Antibody Fv substitutions against a bacterial ABM domain-containing protein

The starting design is an antibody Fv that sits across loops and neighbouring helices of a bacterial ABM domain-containing protein. All structures here are predicted, and every binding outcome is inferred from them, with nothing measured.

Target sequence: MIIVTGHAIARPDTEAKVEHLAVEHVLRSRAEPGCVSHEVSRDVLQPLRFVFVERWGDMATLQAHFRLEASRKFAHAIAGLCDASPQMAIYQADAIHTGG

Starting design: VH: EVQLLESGGGLVQPGGSLRLSCAASGFTFSDYFMSWVRQAPGKGLEWVSSISQDGGYTYYADSVKGRFTISRDNSKNTLYLQMNSLRAEDTAVYYCARWGVSDDGTPSGLDVWGQGTTVTVSS VL: QAVLTQPASLSASPGASASLTCTLRSGLRVVRFVIYWYQQKPGSPPQYLLRYLSDSDKQQGSGVPSRFSGSKDASANAGILLISGLQSEDEADYYCMIVQRAKSVFGGGTKLTVL

Folding the sequences together gives this model.
Amino acid sequence: MIIVTGHAIARPDTEAKVEHLAVEHVLRSRAEPGCVSHEVSRDVLQPLRFVFVERWGDMATLQAHFRLEASRKFAHAIAGLCDASPQMAIYQADAIHTGG
Amino acid sequence: EVQLLESGGGLVQPGGSLRLSCAASGFTFSDYFMSWVRQAPGKGLEWVSSISQDGGYTYYADSVKGRFTISRDNSKNTLYLQMNSLRAEDTAVYYCARWGVSDDGTPSGLDVWGQGTTVTVSS
Amino acid sequence: QAVLTQPASLSASPGASASLTCTLRSGLRVVRFVIYWYQQKPGSPPQYLLRYLSDSDKQQGSGVPSRFSGSKDASANAGILLISGLQSEDEADYYCMIVQRAKSVFGGGTKLTVL
């Protein structure tokens, strides 16, 4: 299983748009085959910081997700709405005690 | 040109086993997420199982988990469903289906289906 | 409780429109799901029609006529397949589907009769 973590820090004037785009991206991504989960949350100690946690079946499925035009448009739009570049890390992991 | 062809269906007694195959042609099989979907006589569609492009991840409906195993051999362009501990309620036409993408790269649903293979579980 | 509920049957006249509903169970919100639609004629496998998340995020299947369209009724918690300008060849079974945690879930299907 592939785990993706990331975050984006919105500006005060872009916060609502970042939230809207993030929610739309999460809902679209959850419908892709091989997307096990896709979630976005706010950091309660830094409310402008949007945190993403994603689970994908394998690396091939995650790479297919990255190639989608909608995913690329989302990444471009979010980068323009944040002062610092959004962060992402990708991990290969196996679930302990779930078998899946 | 793009085709899926299921085989391996038949009549089997409860508790028995069958292995279904799905031969793919006309596309690069290893690029596609695949599913099995079944339809009992006179009933609706029921998703059974899915497998990732390289076979590294598999998903099952609760009704078949622990009894059915999905697999693929990308060198043979073939999808498989091993069905063990078969029950009368497993009687259905079993379809092989491909998760497609549209011309603009947008994910589409199950865009190519085979004609199905019939499994009958009867004493 | 079924995850997706569709009426068993619907009838409409040629040239009219049919509105097929796919209601999500309580606890799920239709605005949060991509709704996929399939058509199945007797003796044939299903065919993919379209998917709908929102007016800005929707996709028509290859070769599917534009008279087929998707929408949602958030107050009814339902996905909608609209078929306008009904033709006799539209007589078929129609299934909705969602993906939930990488598992596909179909509705029970609606038999559309064109009279």

Numbering is sequential along each chain, not by an antibody scheme. The light chain covers a target helix: light Arg32 and Leu53 lie against Leu27, light Val34, Tyr36 and Val99 gather around Ala31, and light Asp57 forms a salt bridge with Arg28. In the following target loop, Pro33 meets heavy Phe33 and Trp99, while Cys35 pairs backbones with light Ala102. CDR-H2 works around target Asp58, and CDR-H3 reaches target Leu68.

1. Light arginine 32 to leucine, in CDR-L1, makes predicted binding stronger, and this design becomes the current lead. Both side chains rest on target Leu27, but leucine is probably the better partner because it brings no charge to a hydrophobic contact. Elsewhere, heavy Tyr57 gains packing and a backbone hydrogen bond with target Asp58, heavy Gln53 loses its hydrogen bond to target Thr61, and light Asp57 stops packing against target Arg28.

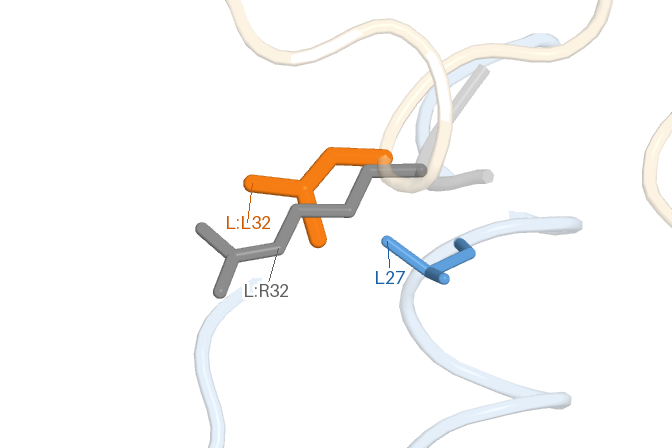
Light arginine 32 to leucine beside target Leu27, with the old side chain gray, the new one orange and the target blue. The close-ups each come from a single predicted structure, whose polar contacts are dashed; only those that persist from model to model count as bonds in the text.

2. With light valine 99 to phenylalanine, in CDR-L3, the design is far inferior by the score. Valine fits against target Ala31, whereas the variant has no reliably modelled binding position. The ring may be too large for the space, though there are no new contacts to check that against.

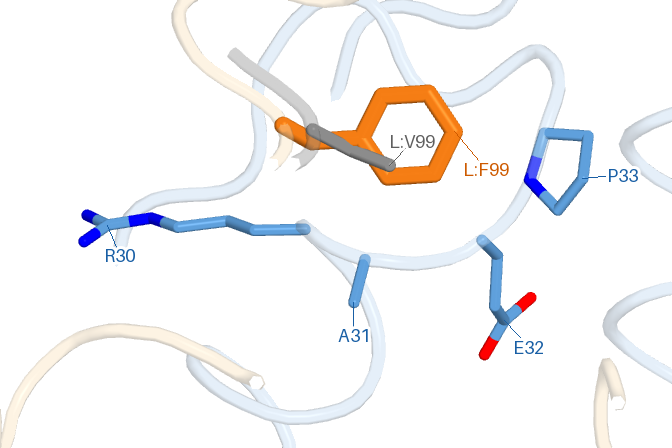
Light valine 99 to phenylalanine, with target Arg30, Ala31, Glu32 and Pro33.

3. Predicted affinity decreases with heavy tryptophan 99 to tyrosine, in CDR-H3. Tyrosine keeps the contact with target Pro33 and adds a hydrogen bond to the target Ala31 backbone, while heavy Val101 picks up target Leu68. However, light Tyr36 loses its own bond to that backbone. One hydrogen bond is thus traded for another, and the smaller ring may cover the proline less well.

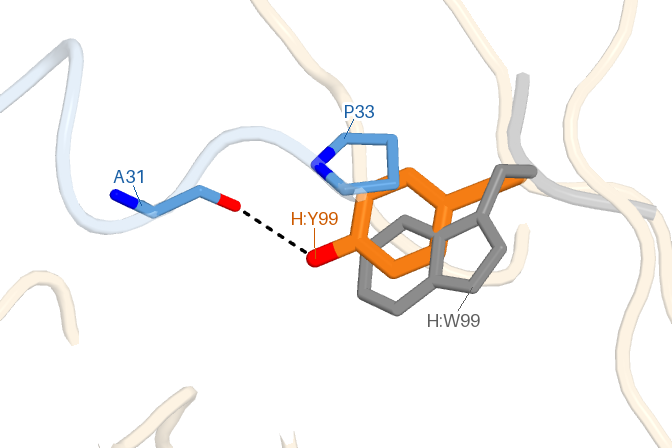
Heavy tryptophan 99 to tyrosine, near target Ala31 and Pro33.

4. Heavy glycine 56 to glutamine, in CDR-H2, is expected to hurt. Either residue only grazes target Asp58, so the contacts do not explain it. Glycine allows backbone angles that other residues disfavor, and this loop may need that freedom.

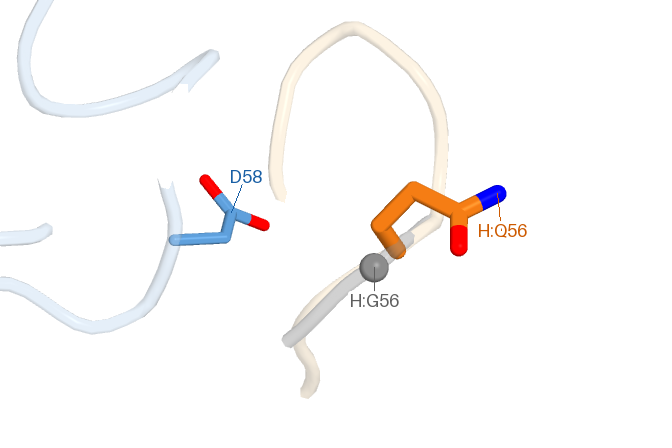
Heavy glycine 56 to glutamine, next to target Asp58.

5. The modelled interaction gets much weaker with light valine 99 to tyrosine. Where valine meets target Ala31, tyrosine also reaches Glu32 and Pro33 and hydrogen-bonds to the Gly34 backbone. Across the interface, heavy Tyr57 loses its hold on target Asp58 and heavy Gln53 regains its bond to target Thr61. Both aromatics fare badly here, which suggests that a large ring disturbs how the Fv sits despite any local gains.

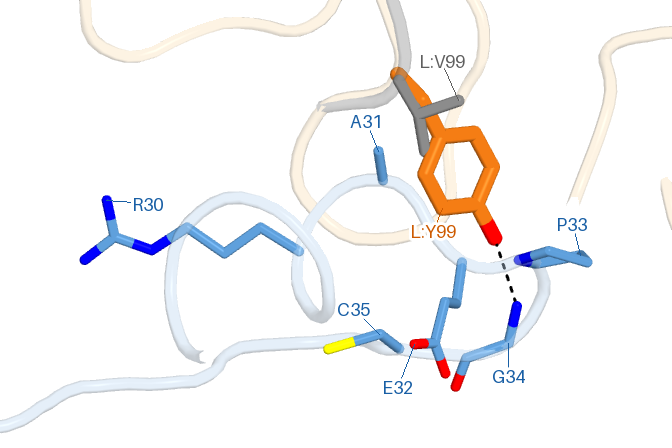
Light valine 99 to tyrosine, along target Arg30 through Cys35.

6. Changing heavy tryptophan 99 to leucine makes predicted binding much weaker. Tryptophan lies against target Pro33, but the leucine design cannot be placed on the target with confidence. The order of tryptophan, then tyrosine, then leucine is consistent with proline favoring a broad aromatic face.

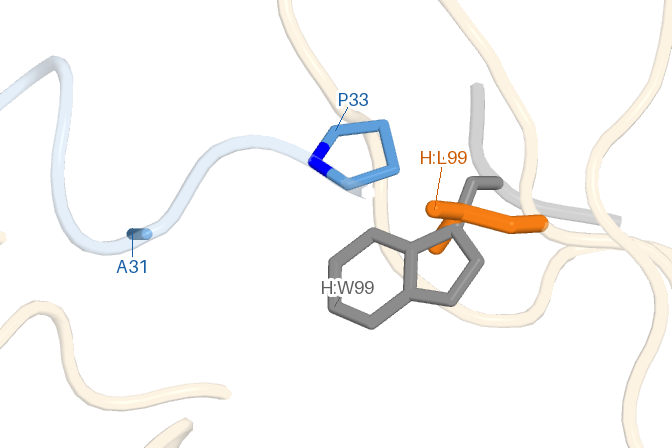
Heavy tryptophan 99 to leucine, with target Ala31 and Pro33.

7. Light valine 31 to arginine, in CDR-L1, leaves predicted affinity about the same. Valine only brushes target Leu27, and arginine does little more at target Val23 and Leu27. The position looks peripheral, and the current lead keeps valine.

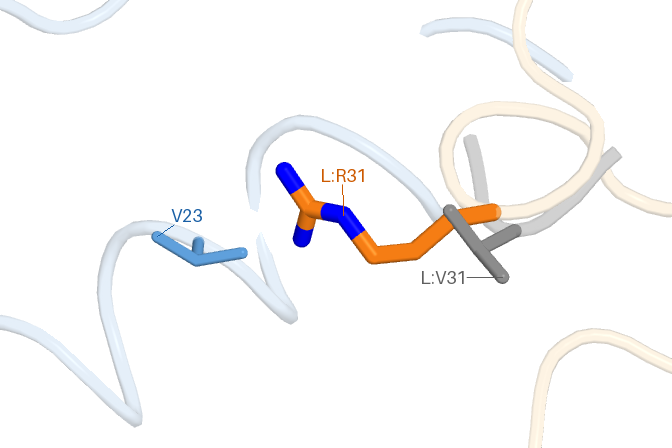
Light valine 31 to arginine, near target Val23.

8. For light alanine 102 to glycine, in CDR-L3, predicted binding is weaker. Alanine's backbone hydrogen bond with target Cys35 gives way to faint contact with Cys35 and Val36, and light Tyr36 stops packing against target Ala31. Glycine has the atoms to make the same bond, so its greater flexibility is a plausible cause.

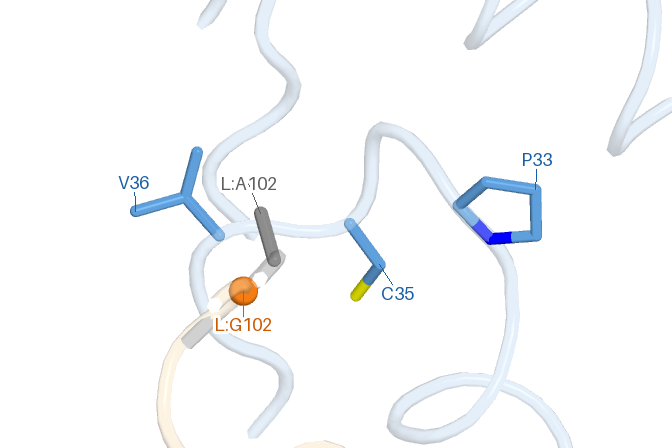
Light alanine 102 to glycine, with target Pro33, Cys35 and Val36.

9. The design carrying light arginine 101 to asparagine is roughly level by the score and is not kept. Both residues at this CDR-L3 position merely skim target Cys35 and Val36, so arginine's charge and length appear to contribute little.

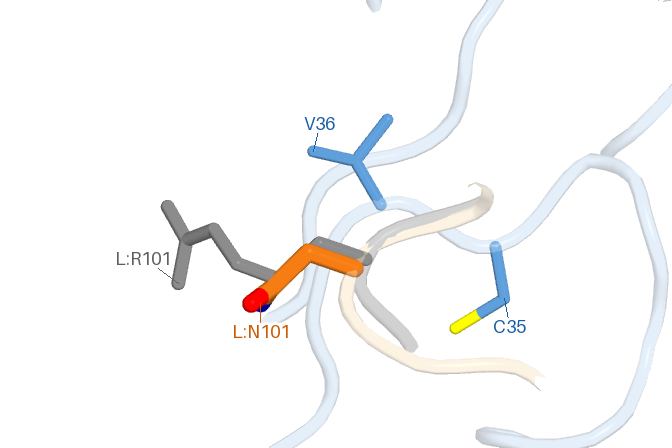
Light arginine 101 to asparagine, beside target Cys35 and Val36.

10. Predicted affinity decreases sharply with light leucine 53 to histidine, in CDR-L2. Leucine sits against target Leu27 in the current lead, while the histidine design yields no dependable model of the complex. A flat, polar ring is probably a poor replacement in a contact between two leucines.

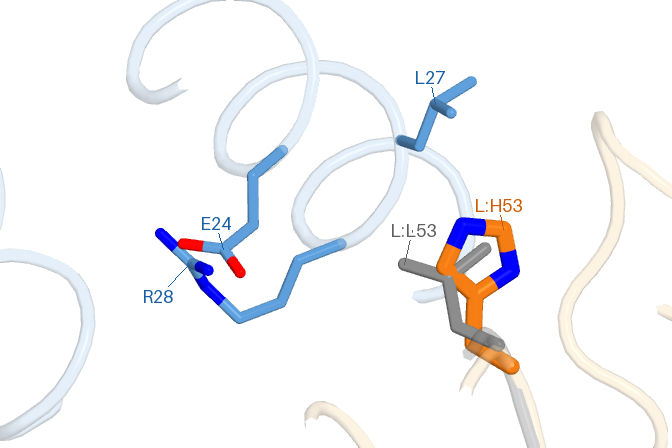
Light leucine 53 to histidine, with target Glu24, Leu27 and Arg28.

11. Light leucine 32 to phenylalanine is expected neither to help nor to hurt. The ring takes over the contact with target Leu27, suggesting that hydrophobic character matters more here than exact shape. Leucine stays.

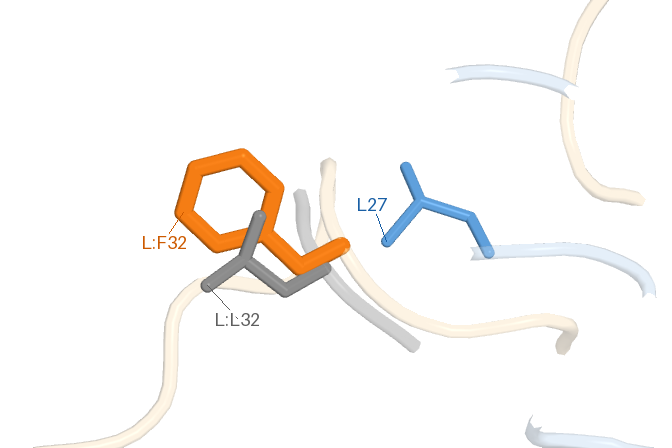
Light leucine 32 to phenylalanine, beside target Leu27.

12. With heavy proline 107 to tyrosine, in CDR-H3, the modelled interaction gets much stronger, and the substitution joins light Leu32 in the current lead. Proline packs against target Leu68 alone, whereas tyrosine spans Leu68, Glu32 and Pro33. Heavy Val101 also settles onto target Leu68. The likely benefit is that one large ring engages two target loops, although removing proline's backbone constraint may contribute.

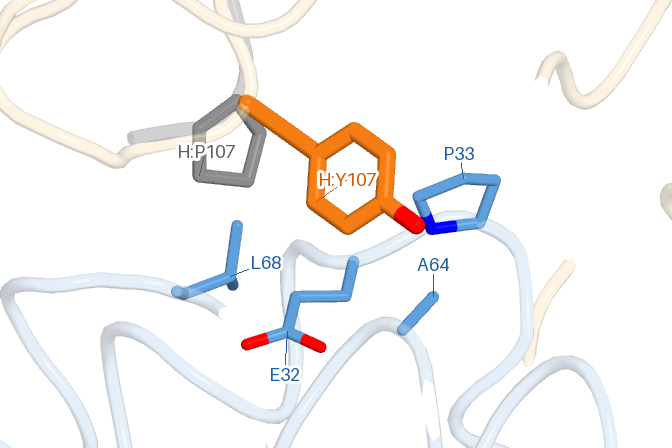
Heavy proline 107 to tyrosine, among target Glu32, Pro33, Ala64 and Leu68.

13. Heavy tyrosine 57 to serine, in CDR-H2, increases predicted affinity and is carried into the current lead. Serine gives up the packing against target Asp58 but keeps the backbone hydrogen bond to it and the contact with target Gly57. It adds hydrogen bonds to the backbones of both residues and another to Asp58. A short hydroxyl side chain seems to suit this polar loop better than a ring does. Separately, light Asp57 now lies near the like-charged target Glu24.

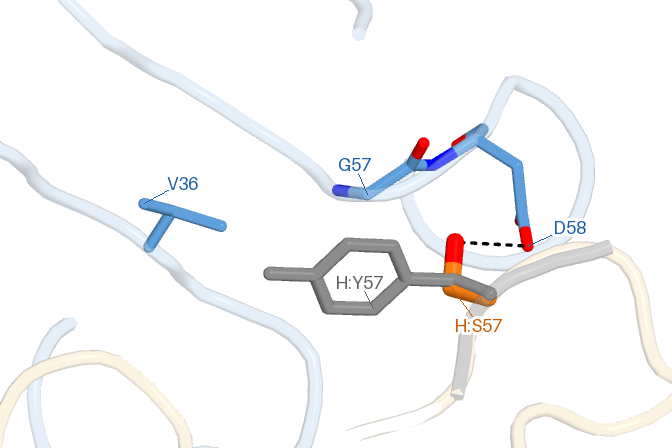
Heavy tyrosine 57 to serine, with target Val36, Gly57 and Asp58.

14. Changing heavy phenylalanine 33 to lysine, in CDR-H1, is expected to hurt badly. Phenylalanine covers target Pro33 and Gly34. Lysine still meets Pro33 but leaves Gly34, instead packing against and hydrogen-bonding to target Thr61, and light Asp57 is no longer close to target Glu24. These apparent gains presumably cannot replace a flat ring over the loop.

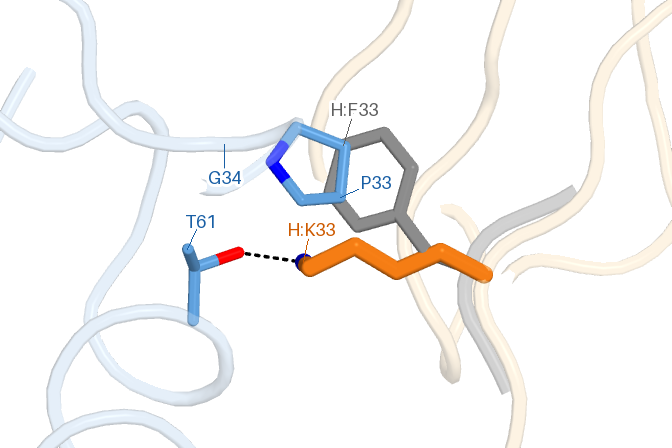
Heavy phenylalanine 33 to lysine, near target Pro33, Gly34 and Thr61.

15. Light leucine 32 to phenylalanine, now alongside heavy Tyr107 and Ser57, again leaves predicted binding about the same. Either side chain rests on target Leu27, so the heavy-chain substitutions do not seem to alter this position's preference. The current lead retains leucine.

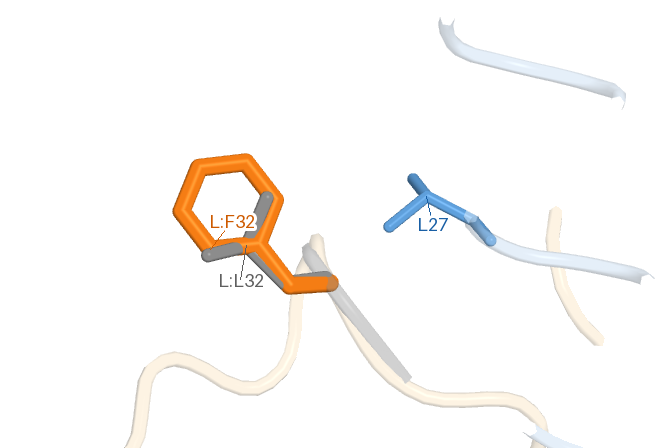
Light leucine 32 to phenylalanine, shown with target Leu27.

16. Predicted affinity holds about steady with light serine 56 to aspartate, in CDR-L2. Serine hydrogen-bonds to target Glu24, while aspartate hardly contacts it. Losing a bond and adding an acid near another acid might look costly, but this spot may be exposed enough for water to compensate. Serine is retained.

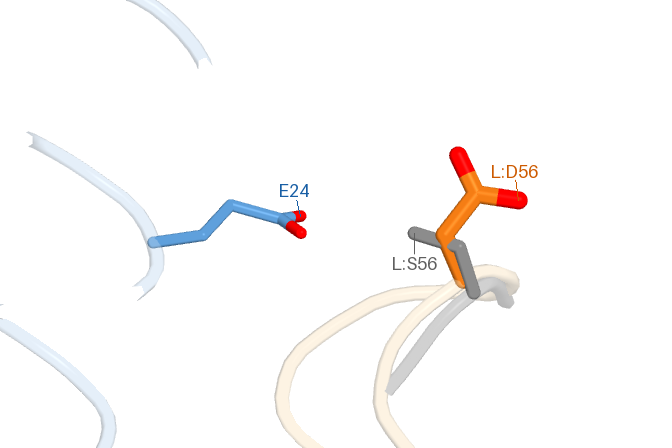
Light serine 56 to aspartate, next to target Glu24.

17. Heavy phenylalanine 33 to tyrosine is comparable by the score and is not adopted. Tyrosine preserves the packing over target Pro33 and Gly34 and adds a hydrogen bond to the Pro33 backbone. Together with the lysine design, this points to the ring as the important feature.

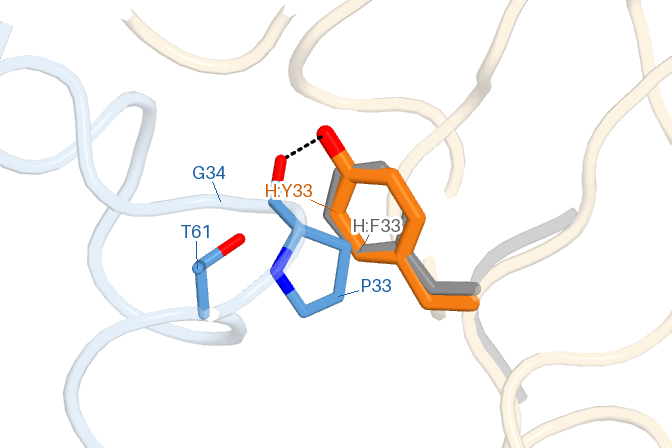
Heavy phenylalanine 33 to tyrosine, with target Pro33, Gly34 and Thr61.

18. With heavy aspartate 104 to glutamate, in CDR-H3, the modelled interaction is essentially unchanged. Both acids make only glancing contact with target Glu69 and Ala70, so the extra length apparently finds nothing useful, and aspartate remains.

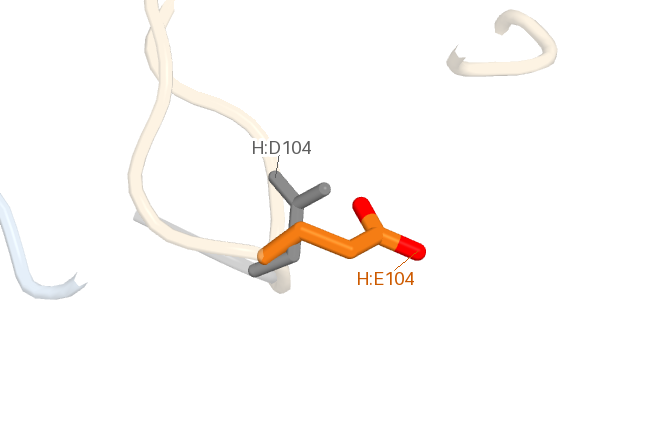
Heavy aspartate 104 to glutamate, with no target residue close enough to draw.

The best design overall is design 13, which combines light arginine 32 to leucine, heavy proline 107 to tyrosine and heavy tyrosine 57 to serine. Its predicted binding is much stronger than that of the starting design, and its interface is modelled with confidence.

Final design: VH: EVQLLESGGGLVQPGGSLRLSCAASGFTFSDYFMSWVRQAPGKGLEWVSSISQDGGSTYYADSVKGRFTISRDNSKNTLYLQMNSLRAEDTAVYYCARWGVSDDGTYSGLDVWGQGTTVTVSS VL: QAVLTQPASLSASPGASASLTCTLRSGLRVVLFVIYWYQQKPGSPPQYLLRYLSDSDKQQGSGVPSRFSGSKDASANAGILLISGLQSEDEADYYCMIVQRAKSVFGGGTKLTVL

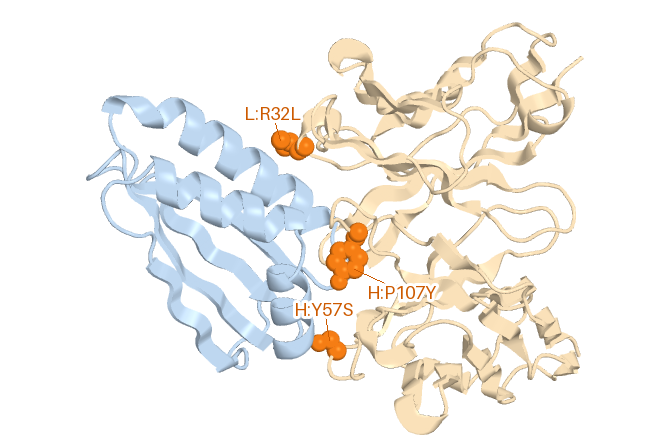
The whole final complex, with the target pale blue, the binder pale orange and the side chains that differ from the start as orange spheres.

For this target, the predictions favor aromatic rings around its Pro33: tryptophan at heavy 99, phenylalanine or tyrosine at heavy 33, and tyrosine at heavy 107, which also reaches target Leu68. Against target Leu27 they favor hydrophobic partners, with leucine at light 53 and leucine or phenylalanine at light 32. Smaller residues are preferred elsewhere: valine at light 99 against target Ala31, alanine at light 102 for backbone pairing with target Cys35, and glycine at heavy 56 followed by a serine that hydrogen-bonds to target Gly57 and Asp58.

The predictions argue against a bulky ring at light 99, histidine at light 53, glycine at light 102, and losing the aromatic at heavy 33 or 99. The substitutions tried at light 31, 56 and 101 and heavy 104 make little predicted difference. An added hydrogen bond is not enough by itself to justify a substitution, especially if it costs ring coverage of target Pro33 or disturbs contacts elsewhere.